Researcher: The target is protein PRRC2C-like from Labrus mixtus, and the binder is a nanobody. Both are numbered sequentially along the chains shown.

Target sequence: MLFGGFYYIYRNNQSEIVSCLVSEKTKRRVEKEALLKKDSEKKQAELDVWTPVLSSLKEVKSGLEKQKLEIKSQLETIKKEREKNKEKVKEMEKKISDSRRENATDRAEGYVREKESLLDALGKLEKRNEELDEQKLNTEGLLLKLERVINKMIETLKIKENEMMLIDLQLGQGESEDDIVHLHRE

Starting nanobody: QVQLVESGGGLVQAGGSLRLSCAASGRTDGIFFMGWFRQAPGKERDIVAAINRNNAYTYYADSVKGRFTISRDNAKNTVYLQMNSLKPEDTAVYYCNAPSLNYATMELFFSWGQGTQVTVSS

A model of the two together, with the target as the first chain:
Amino acid sequence: MLFGGFYYIYRNNQSEIVSCLVSEKTKRRVEKEALLKKDSEKKQAELDVWTPVLSSLKEVKSGLEKQKLEIKSQLETIKKEREKNKEKVKEMEKKISDSRRENATDRAEGYVREKESLLDALGKLEKRNEELDEQKLNTEGLLLKLERVINKMIETLKIKENEMMLIDLQLGQGESEDDIVHLHRE
Amino acid sequence: QVQLVESGGGLVQAGGSLRLSCAASGRTDGIFFMGWFRQAPGKERDIVAAINRNNAYTYYADSVKGRFTISRDNAKNTVYLQMNSLKPEDTAVYYCNAPSLNYATMELFFSWGQGTQVTVSS
């Protein structure tokens, strides 16, 4: 808005004193508003630069969550296979005992070899389970750390967004206060 | 984790041009974006331009739009700032910045170069 203080005051010394005071208040208001606008622009620039970074971090988190679910699924598959193979070992133990009681030595040795193959498979499953458990713990640890980073960034961006909103309110309030003071000065 | 080396600064007359380079080395695979900031004496460091590492997103400060162009060469891990129609107000130390994540530790790092002086004379 144009400098309304000049409009009323083209008269004697009292008019010049009022015009000078209005001019100084308007100058201070303009200087304050320029600083607030620069501050708001800097905060907006920070938001614009960091928002894509936050999106990238959320994508990394989603990838780790998918990895965790895949590990959990593989662990469940291994658990079922271990249970199935343990049941087959019990069946072979019974067949070995029955075959020996019947003096069927060749048949008993066949079942012994089958049992040994099942125990070997169980050992491999156990080793794989241990490897997956370690991977699961590492993935969970990385997820916790990444969640803390993401949450700190979200909080920081929200604080800057709120600060911009406060600046916008101050600019509107300053304009309103200037209008009121200008009217009352008359 | 990431080292940044700026180059291309100097003294130029108003209306002239300069091209800044920022070469990144070290753990560059976690860099999210690379950006240029500038700091005039007695002032805070202000963002000038930024370019995302992995997509087409670019950012320019209003004071440089239409005059400055940011570009990248991912094979060289290098970002360029082409500065045209330079004004005395562009006089500052220009810094390169490359925020990055270490995927092995999930630690966030903010890497800065040493800066390169740009002086625009009237």
């Amino acid at each position: 808005m144009l400098f309304g203080g000049f409009y009323y005051i083209y008269r004697n010394n009292q008019s010049e004193i009022v015009s000078c005071l209005v001019s100084e208040k308007t100058k201070r208001r303009v200087e304050k508003e320029a600083l607030l606008k620069k501050d708001s622009e800097k905060k907006q620039a920070e938001l614009d630069v960091w928002t894509p970074v936050l999106s990238s971090l959320k994508e990394v988190k989603s990838g780790l969550e998918k990895q965790k679910l895949e590990i959990k699924s593989q662990l469940e598959t291994i658990k079922k296979e271990r249970e199935k193979n343990k049941e087959k070992v019990k069946e072979m133990e019974k067949k070995i005992s029955d075959s020996r009681r019947e003096n069927a030595t060749d048949r008993a040795e066949g079942y012994v070899r089958e049992k040994e193959s099942l125990l070997d498979a169980l050992g491999k499953l156990e080793k794989r389970n241990e490897e997956l458990d370690e991977q699961k713990l590492n993935t969970e640890g990385l997820l916790l750390k990444l969640e803390r980073v993401i949450n700190k960034m979200i909080e920081t961006l929200k604080i800057k967004e709120n600060e911009m909103m406060l600046i916008d309110l101050q600019l509107g309030q300053g304009e309103s206060e200037d209008d009121i003071v200008h009217l009352h000065r008359e | 984790q990431v080292q940044l080396v700026e180059s291309g600064g100097g003294l130029v007359q108003a209306g002239g041009s300069l091209r800044l380079s920022c070469a990144a080395s070290g753990r560059t695979d976690g860099i999210f974006f690379m950006g240029w900031f500038r700091q005039a004496p007695g002032k805070e460091r202000d963002i000038v331009a930024a370019i995302n590492r992995n997509n087409a997103y670019t950012y320019y400060a209003d004071s440089v739009k239409g005059r400055f162009t940011i570009s990248r060469d991912n094979a060289k891990n290098t970002v360029y700032l082409q500065m045209n129609s330079l004004k005395p107000e562009d006089t500052a130390v220009y810094y390169c910045n490359a925020p990055s994540l270490n995927y092995a530790t999930m630690e966030l790092f903010f890497s800065w170069g040493q800066g390169t002086q740009v002086t625009v004379s009237s």

The structures and binding changes we discuss are a computational model's output; none of them has been observed in an experiment.

Researcher: Explain how mutating phenylalanine 33 to glutamine, in CDR1, and proline 99 to isoleucine, in CDR3, changes binding to the target.

Modeller: It is predicted to boost binding by a large margin, so both mutations carry forward. Phe33 packs on the target's Val49, Trp50 and Val53. Gln33 keeps Val53 and adds a side-chain hydrogen bond to the backbone of Val49. Pro99 touches only the target's Trp50, while Ile99 reaches Val53 as well. A likely reason is that glutamine can satisfy a polar backbone group that phenylalanine cannot, but the two mutations come together, so neither earns the credit alone.

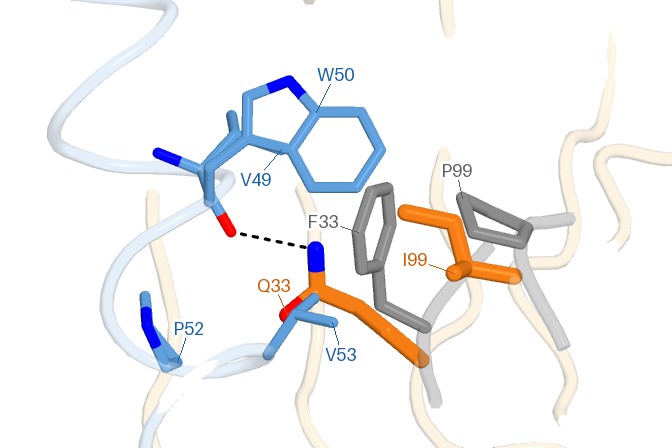
Close-up of phenylalanine 33 to glutamine and proline 99 to isoleucine, with the old side chains gray, the new ones orange and the target's Val49, Trp50, Pro52 and Val53 blue. Throughout, dashed lines are the polar contacts of just the one model drawn; the text follows the consensus of the predictions, so the two can differ.

Researcher: On that current lead, what do tyrosine 57 to valine, in CDR2, and leucine 101 to tryptophan, in CDR3, do to the binder's affinity for the target?

Modeller: They lower it a great deal, by prediction. In the current lead, Tyr57 packs on the target's Pro52 and Leu101 on its Leu57. The model finds no reliable placement for the variant, so its new contacts can't be read. Perhaps tryptophan is too bulky for the space leucine fills, though the loss of the tyrosine ring could matter as much.

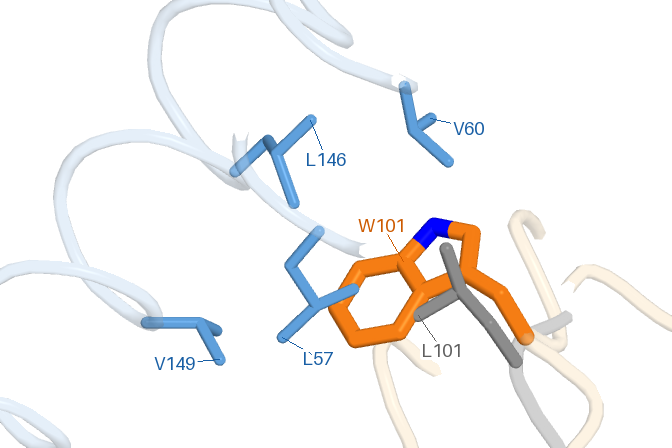
Close-up of leucine 101 to tryptophan, with the target's Leu57, Val60, Leu146 and Val149.

Researcher: Rank leucine 108 to phenylalanine plus phenylalanine 110 to leucine, both in CDR3, against the current lead: which binds the target more strongly?

Modeller: The current lead is predicted to bind more strongly, by a clear margin. Leu108 packs on the target's Leu57 and Val149; Phe108 gives those up for Trp50, Val53 and Met153. Leu110 still packs on Trp50, as Phe110 does, and the binder's Tyr57 even gains a hydrogen bond to the backbone of Asp48. The contacts don't explain the drop.

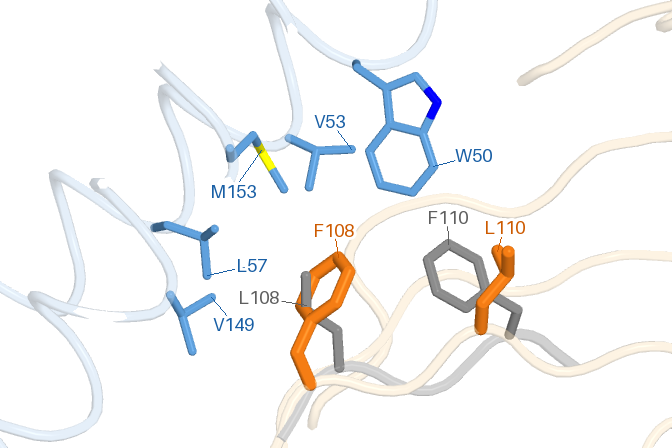
Close-up of leucine 108 to phenylalanine and phenylalanine 110 to leucine, with the target's Trp50, Val53, Leu57, Val149 and Met153.

Researcher: Would it be possible for you to tell me how binding shifts, if at all, when phenylalanine 32 in CDR1 and phenylalanine 110 in CDR3 both become tyrosine?

Modeller: It shifts sharply downward in the prediction. Phe32 sits against the target's Ser56, Leu57 and Val60, and Phe110 against Trp50. With the tyrosines, the modelled complex is too uncertain to read. Each mutation adds a polar hydroxyl to a ring in a largely greasy setting, which may be the cost, but the pair can't say which one matters.

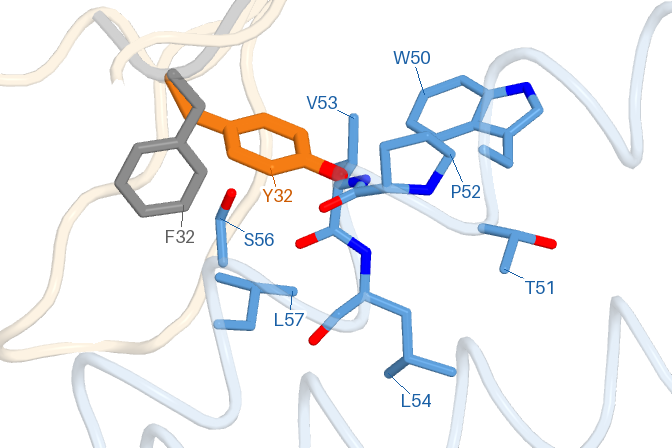
Close-up of phenylalanine 32 to tyrosine, the variant laid onto the earlier design's pose, with the target's Trp50, Thr51, Pro52, Val53, Leu54, Ser56 and Leu57.

Researcher: For binding to the target, is the variant with glutamine 33 to isoleucine and asparagine 54 to lysine, in CDR2, an upgrade or a downgrade?

Modeller: A steep downgrade, as predicted. Gln33 loses its hydrogen bond to the backbone of Val49; Ile33 packs on Val49 and Val53 instead. Asn54 hydrogen-bonds to the target's Ser56, while Lys54 holds no lasting contact. Nearby, the binder's Ile47 lets go of Val49 and Asn52 of Pro52. Two polar contacts disappear together, and the added greasy contact probably doesn't make up for them.

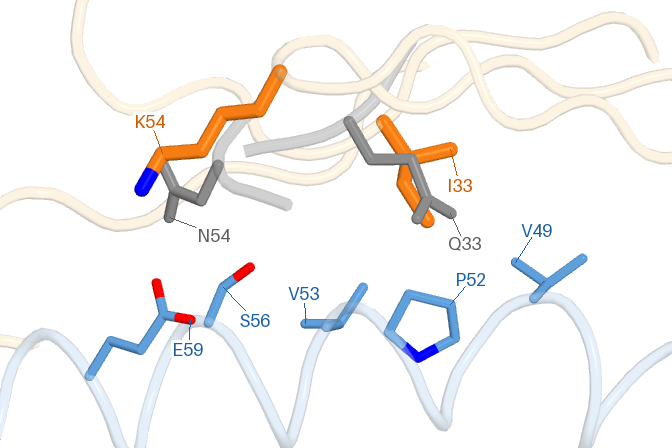
Close-up of glutamine 33 to isoleucine and asparagine 54 to lysine, with the target's Val49, Pro52, Val53, Ser56 and Glu59.

Researcher: Explain how glutamine 33 to tryptophan and alanine 104 to tryptophan, in CDR3, change binding to the target.

Modeller: They are predicted to erode binding severely. Gln33 holds the backbone of Val49 and packs on Val53, whereas Ala104 only grazes the target's Leu142. The variant has no trustworthy pose. Both mutations add a great deal of bulk, so crowding is a plausible cause, at either position or both.

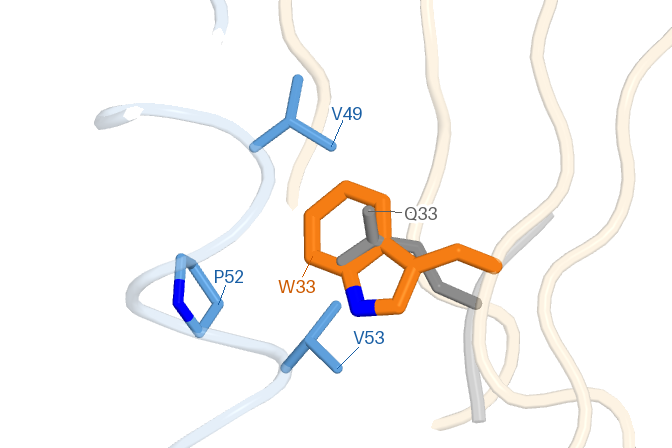
Close-up of glutamine 33 to tryptophan, with the target's Val49, Pro52 and Val53.

Researcher: What does the triple change of phenylalanine 32 to leucine, asparagine 52 to serine in CDR2, and phenylalanine 110 to alanine do to the binder's affinity for the target?

Modeller: Nothing meaningful; predicted affinity holds steady, and the current lead stays. Leu32 keeps the target's Ser56 and Leu57 but drops Val60. Ser52 loses Asn52's contact with Pro52, and Ala110 loses Phe110's contact with Trp50. Leucine is still greasy, which may be enough at position 32. The trimmed contacts seem dispensable as a set, unless one mutation hides the cost of another.

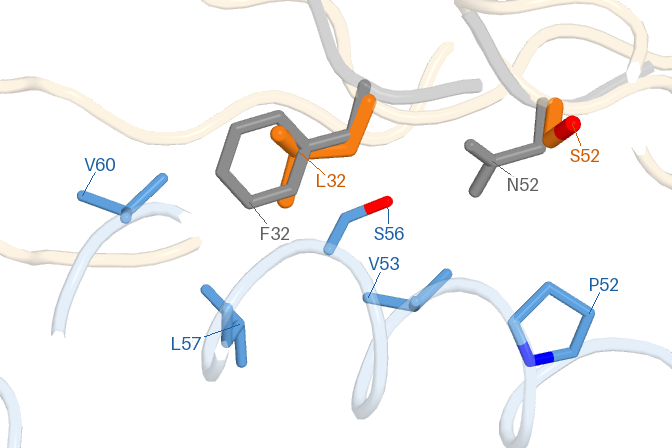
Close-up of phenylalanine 32 to leucine and asparagine 52 to serine, with the target's Pro52, Val53, Ser56, Leu57 and Val60.

Researcher: Rank asparagine 52 to glycine, tyrosine 57 to histidine and isoleucine 99 to leucine, taken together, against the current lead: which binds the target more strongly?

Modeller: Neither; they look equivalent in the prediction, so nothing carries forward. The binder does settle differently, though. Gly52 lightly touches the target's Ser56 and Glu59, His57 trades Pro52 for Glu59, and Leu99 keeps Val53 but not Trp50. Gln33 now hydrogen-bonds to Ser56 and the backbone of Val53 rather than that of Val49, while the binder's Glu44 loses its salt bridge with Lys42. Gains and losses appear to balance.

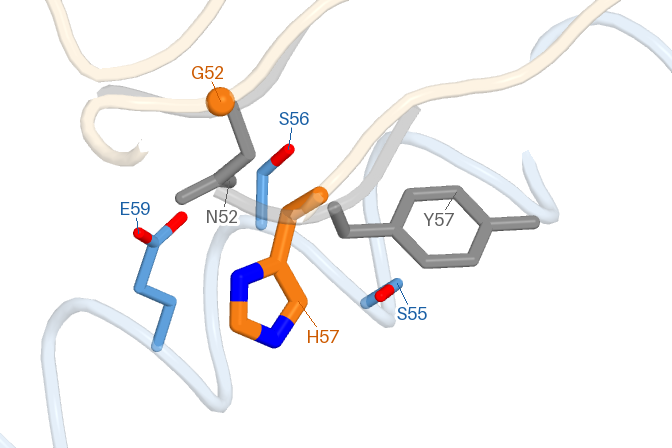
Close-up of tyrosine 57 to histidine and asparagine 52 to glycine, the old binder laid onto the new pose, with the target's Ser55, Ser56 and Glu59.

Researcher: Would it be possible for you to tell me how binding shifts, if at all, with glutamine 33 to arginine, methionine 106 to arginine in CDR3, and phenylalanine 110 to tryptophan?

Modeller: It shifts far downward, by prediction, and the variant's pose can't be trusted. In the current lead, Met106 packs on the target's Leu142, Lys145 and Leu146. An arginine there would bring positive charge close to a positively charged lysine, a likely source of repulsion. Gln33 and Phe110 change too, so the blame can't be assigned.

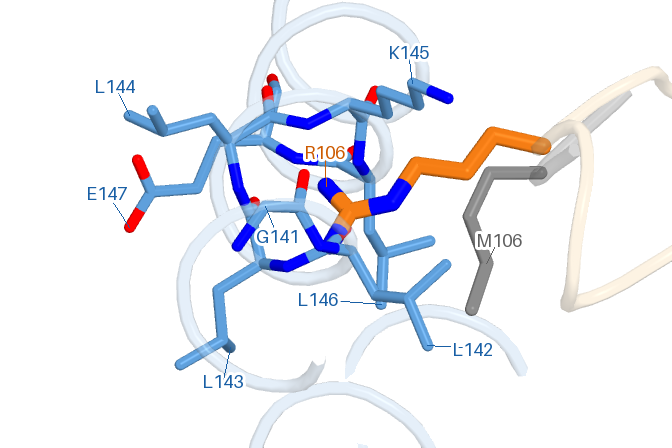
Close-up of methionine 106 to arginine, the variant laid onto the earlier design's pose, with the target's Gly141, Leu142, Leu143, Leu144, Lys145, Leu146 and Glu147.

Researcher: For binding to the target, is the variant with phenylalanine 32 to tyrosine and leucine 101 to tryptophan an upgrade or a downgrade?

Modeller: A large downgrade, according to the prediction. Phe32 packs on the target's Ser56, Leu57 and Val60, and Leu101 also packs on Leu57, so both mutations fall on the same patch. No dependable pose emerges. Added polarity at 32 and added bulk at 101 could each disturb that patch. Both mutations also appear in earlier losing variants, but always with a partner.

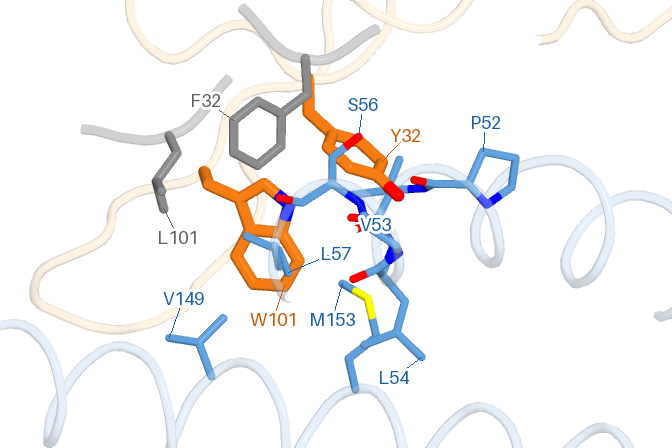
Close-up of phenylalanine 32 to tyrosine and leucine 101 to tryptophan, the variant laid onto the earlier design's pose, with the target's Pro52, Val53, Leu54, Ser55, Ser56, Leu57, Val149 and Met153.

Researcher: Explain how tyrosine 59 to aspartate, in CDR2, and leucine 108 to valine change binding to the target.

Modeller: They are predicted to erode binding heavily. Tyr59 packs on the target's Ala45, Asp48 and Val49, and Leu108 on Leu57 and Val149. The new arrangement is too uncertain to read. Asp59 would put a negative charge near the target's own Asp48, so repulsion is a reasonable suspicion; valine's smaller side chain may add to the loss.

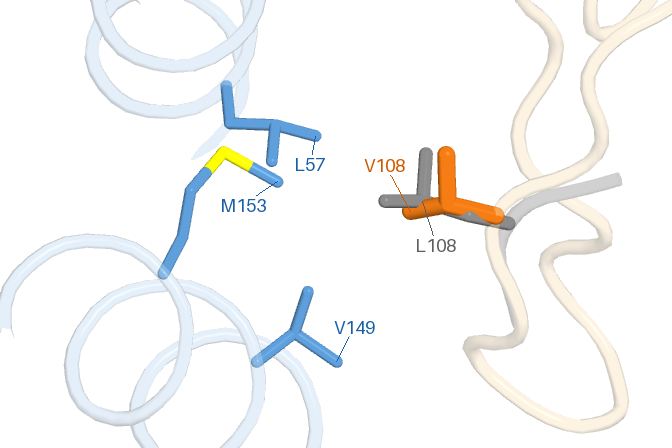
Close-up of leucine 108 to valine, with the target's Leu57, Val149 and Met153.

Researcher: What do tyrosine 103 to tryptophan and threonine 105 to isoleucine, both in CDR3, do to the binder's affinity for the target?

Modeller: They lower it greatly, in the prediction. Tyr103 packs on the target's Val60; Trp103 loses that and only brushes Leu142. Thr105 has a slight contact with Lys145, and Ile105 has none that lasts. The larger tryptophan probably doesn't fit where tyrosine does, though these modest contact losses don't fully account for so large a drop.

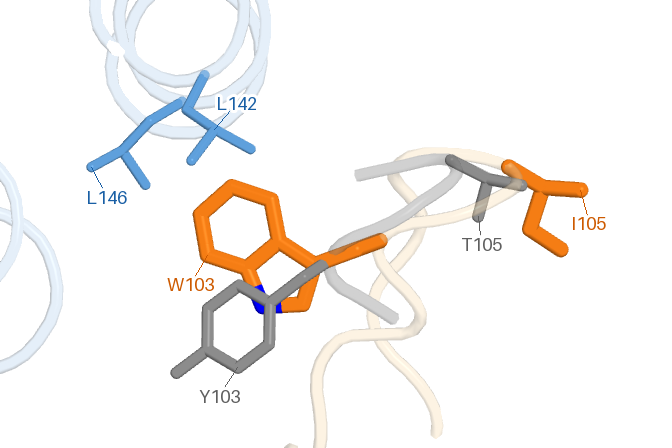
Close-up of tyrosine 103 to tryptophan and threonine 105 to isoleucine, the old binder laid onto the new pose, with the target's Leu142 and Leu146.

Researcher: Rank glutamine 33 to leucine plus tyrosine 59 to tryptophan against the current lead: which binds the target more strongly?

Modeller: The current lead, by a wide predicted margin. Leu33 still packs on the target's Val53 but can't make the hydrogen bond to the backbone of Val49. Trp59 keeps Asp48 while losing Ala45 and Val49, and the binder's Asn52 comes off Pro52. The missing hydrogen bond is one plausible cause, but the pair doesn't isolate it.

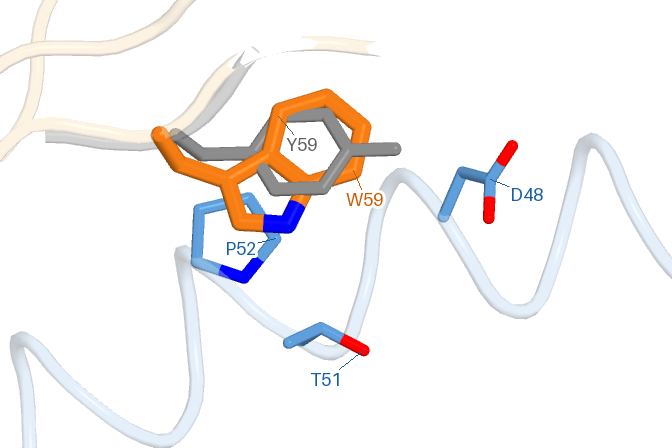
Close-up of tyrosine 59 to tryptophan, the old binder laid onto the new pose, with the target's Asp48, Thr51 and Pro52.

Researcher: Would it be possible for you to tell me how binding shifts, if at all, with asparagine 52 to tyrosine and tyrosine 59 to tryptophan?

Modeller: It shifts clearly upward in the prediction, and both mutations join the current lead. Asn52 packs only on the target's Pro52; Tyr52 adds Val49, including a hydrogen bond to its backbone. Trp59 keeps Ala45, Asp48 and Val49 and gains a hydrogen bond to Asp48. Gln33 loses its contacts with Val49 and Val53, yet the larger aromatic side chains seem to more than compensate.

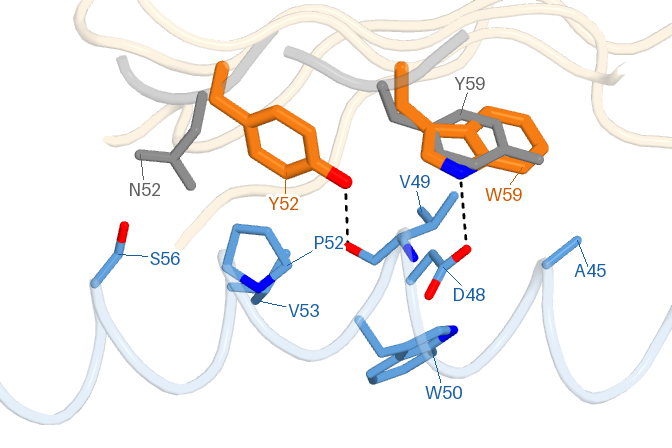
Close-up of asparagine 52 to tyrosine and tyrosine 59 to tryptophan, with the target's Ala45, Asp48, Val49, Trp50, Pro52, Val53 and Ser56.

Researcher: For binding to the target, is the variant with phenylalanine 32 to tyrosine and leucine 108 to glutamine an upgrade or a downgrade?

Modeller: A severe downgrade, as predicted, with no pose to rely on. Phe32 packs on the target's Ser56, Leu57 and Val60, and Leu108 on Val149. Both mutations bring polarity to mostly greasy contacts, which probably hurts, though their separate shares are unknown.

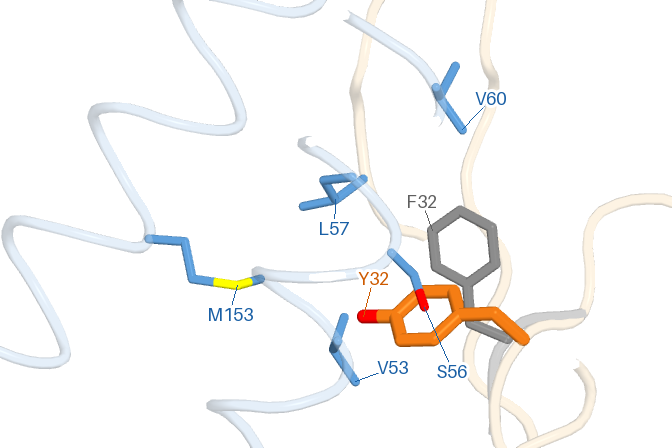
Close-up of phenylalanine 32 to tyrosine, the variant laid onto the earlier design's pose, with the target's Val53, Ser56, Leu57, Val60 and Met153.

Researcher: Explain how tyrosine 52 to methionine, arginine 53 to tryptophan in CDR2, and phenylalanine 110 to lysine change binding to the target.

Modeller: They are predicted to boost binding clearly, and all three carry forward. Met52 gives up Tyr52's contacts with the target's Val49 but packs on Pro52 and Val53. Gln33 regains its hydrogen bond to the backbone of Val49 and its packing on Val53. Position 53 has no lasting contact before or after, and Lys110 merely grazes Trp50. Methionine may leave Gln33 more room, but the trio doesn't isolate that.

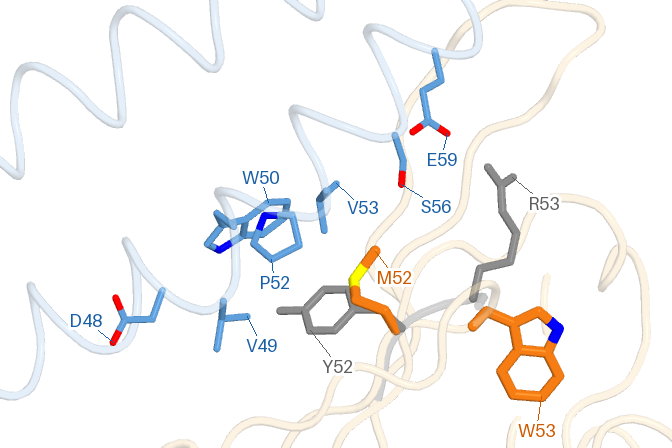
Close-up of tyrosine 52 to methionine and arginine 53 to tryptophan, with the target's Asp48, Val49, Trp50, Pro52, Val53, Ser56 and Glu59.

Researcher: Which design ends up best overall?

Modeller: This last one, predicted to bind far more strongly than the start, with moderate confidence in its interface. It carries Gln33, Met52, Trp53, Trp59, Ile99 and Lys110.

Final nanobody: QVQLVESGGGLVQAGGSLRLSCAASGRTDGIFQMGWFRQAPGKERDIVAAIMWNNAYTWYADSVKGRFTISRDNAKNTVYLQMNSLKPEDTAVYYCNAISLNYATMELFKSWGQGTQVTVSS

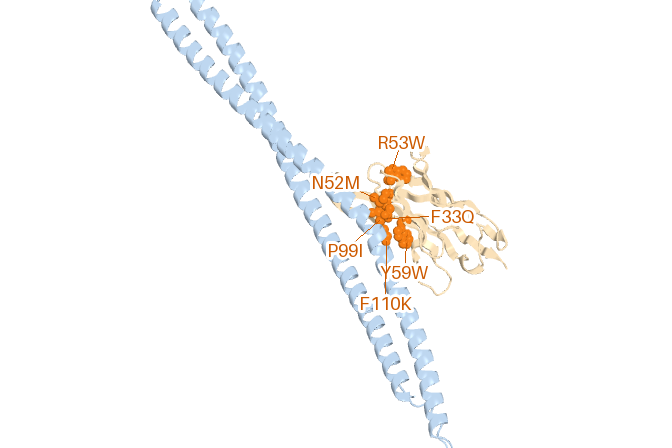
The whole final complex, with the target pale blue, the binder pale orange and the side chains that differ from the start shown as orange spheres.

Researcher: So what does this target want from a binder?

Modeller: The predictions favor a greasy surface with a few well-placed polar contacts. At binder position 32, they favor a greasy side chain against the target's Ser56 and Leu57: phenylalanine serves and leucine is tolerated, while tyrosine falls each time, always with a partner. Leucines at 101 and 108, Tyr103 and Met106 extend that surface towards Leu57, Val60, Leu142, Leu146 and Val149. Every replacement tried at those four positions loses, again in company.

At 33, glutamine is favored for reaching the backbone of Val49. Isoleucine, leucine, tryptophan and arginine all sit in losing variants, yet one improvement comes while Gln33's contacts are absent, so they aren't strictly essential. At 59, a large aromatic suits Ala45, Asp48 and Val49; tryptophan succeeds beside changes at 52 but not beside Leu33, and aspartate is a poor bet near Asp48.

Position 52 is forgiving, with methionine in the best design. Isoleucine at 99 suits Trp50 and Val53, and leucine is tolerated. Position 110 seems to need little contact, as alanine and lysine both appear in variants that hold up. What to avoid is extra bulk or polarity in the greasy patch, and charge facing like charge: positive near Lys145, negative near Asp48. Those cautions remain inferences, because no mutation here is tested alone.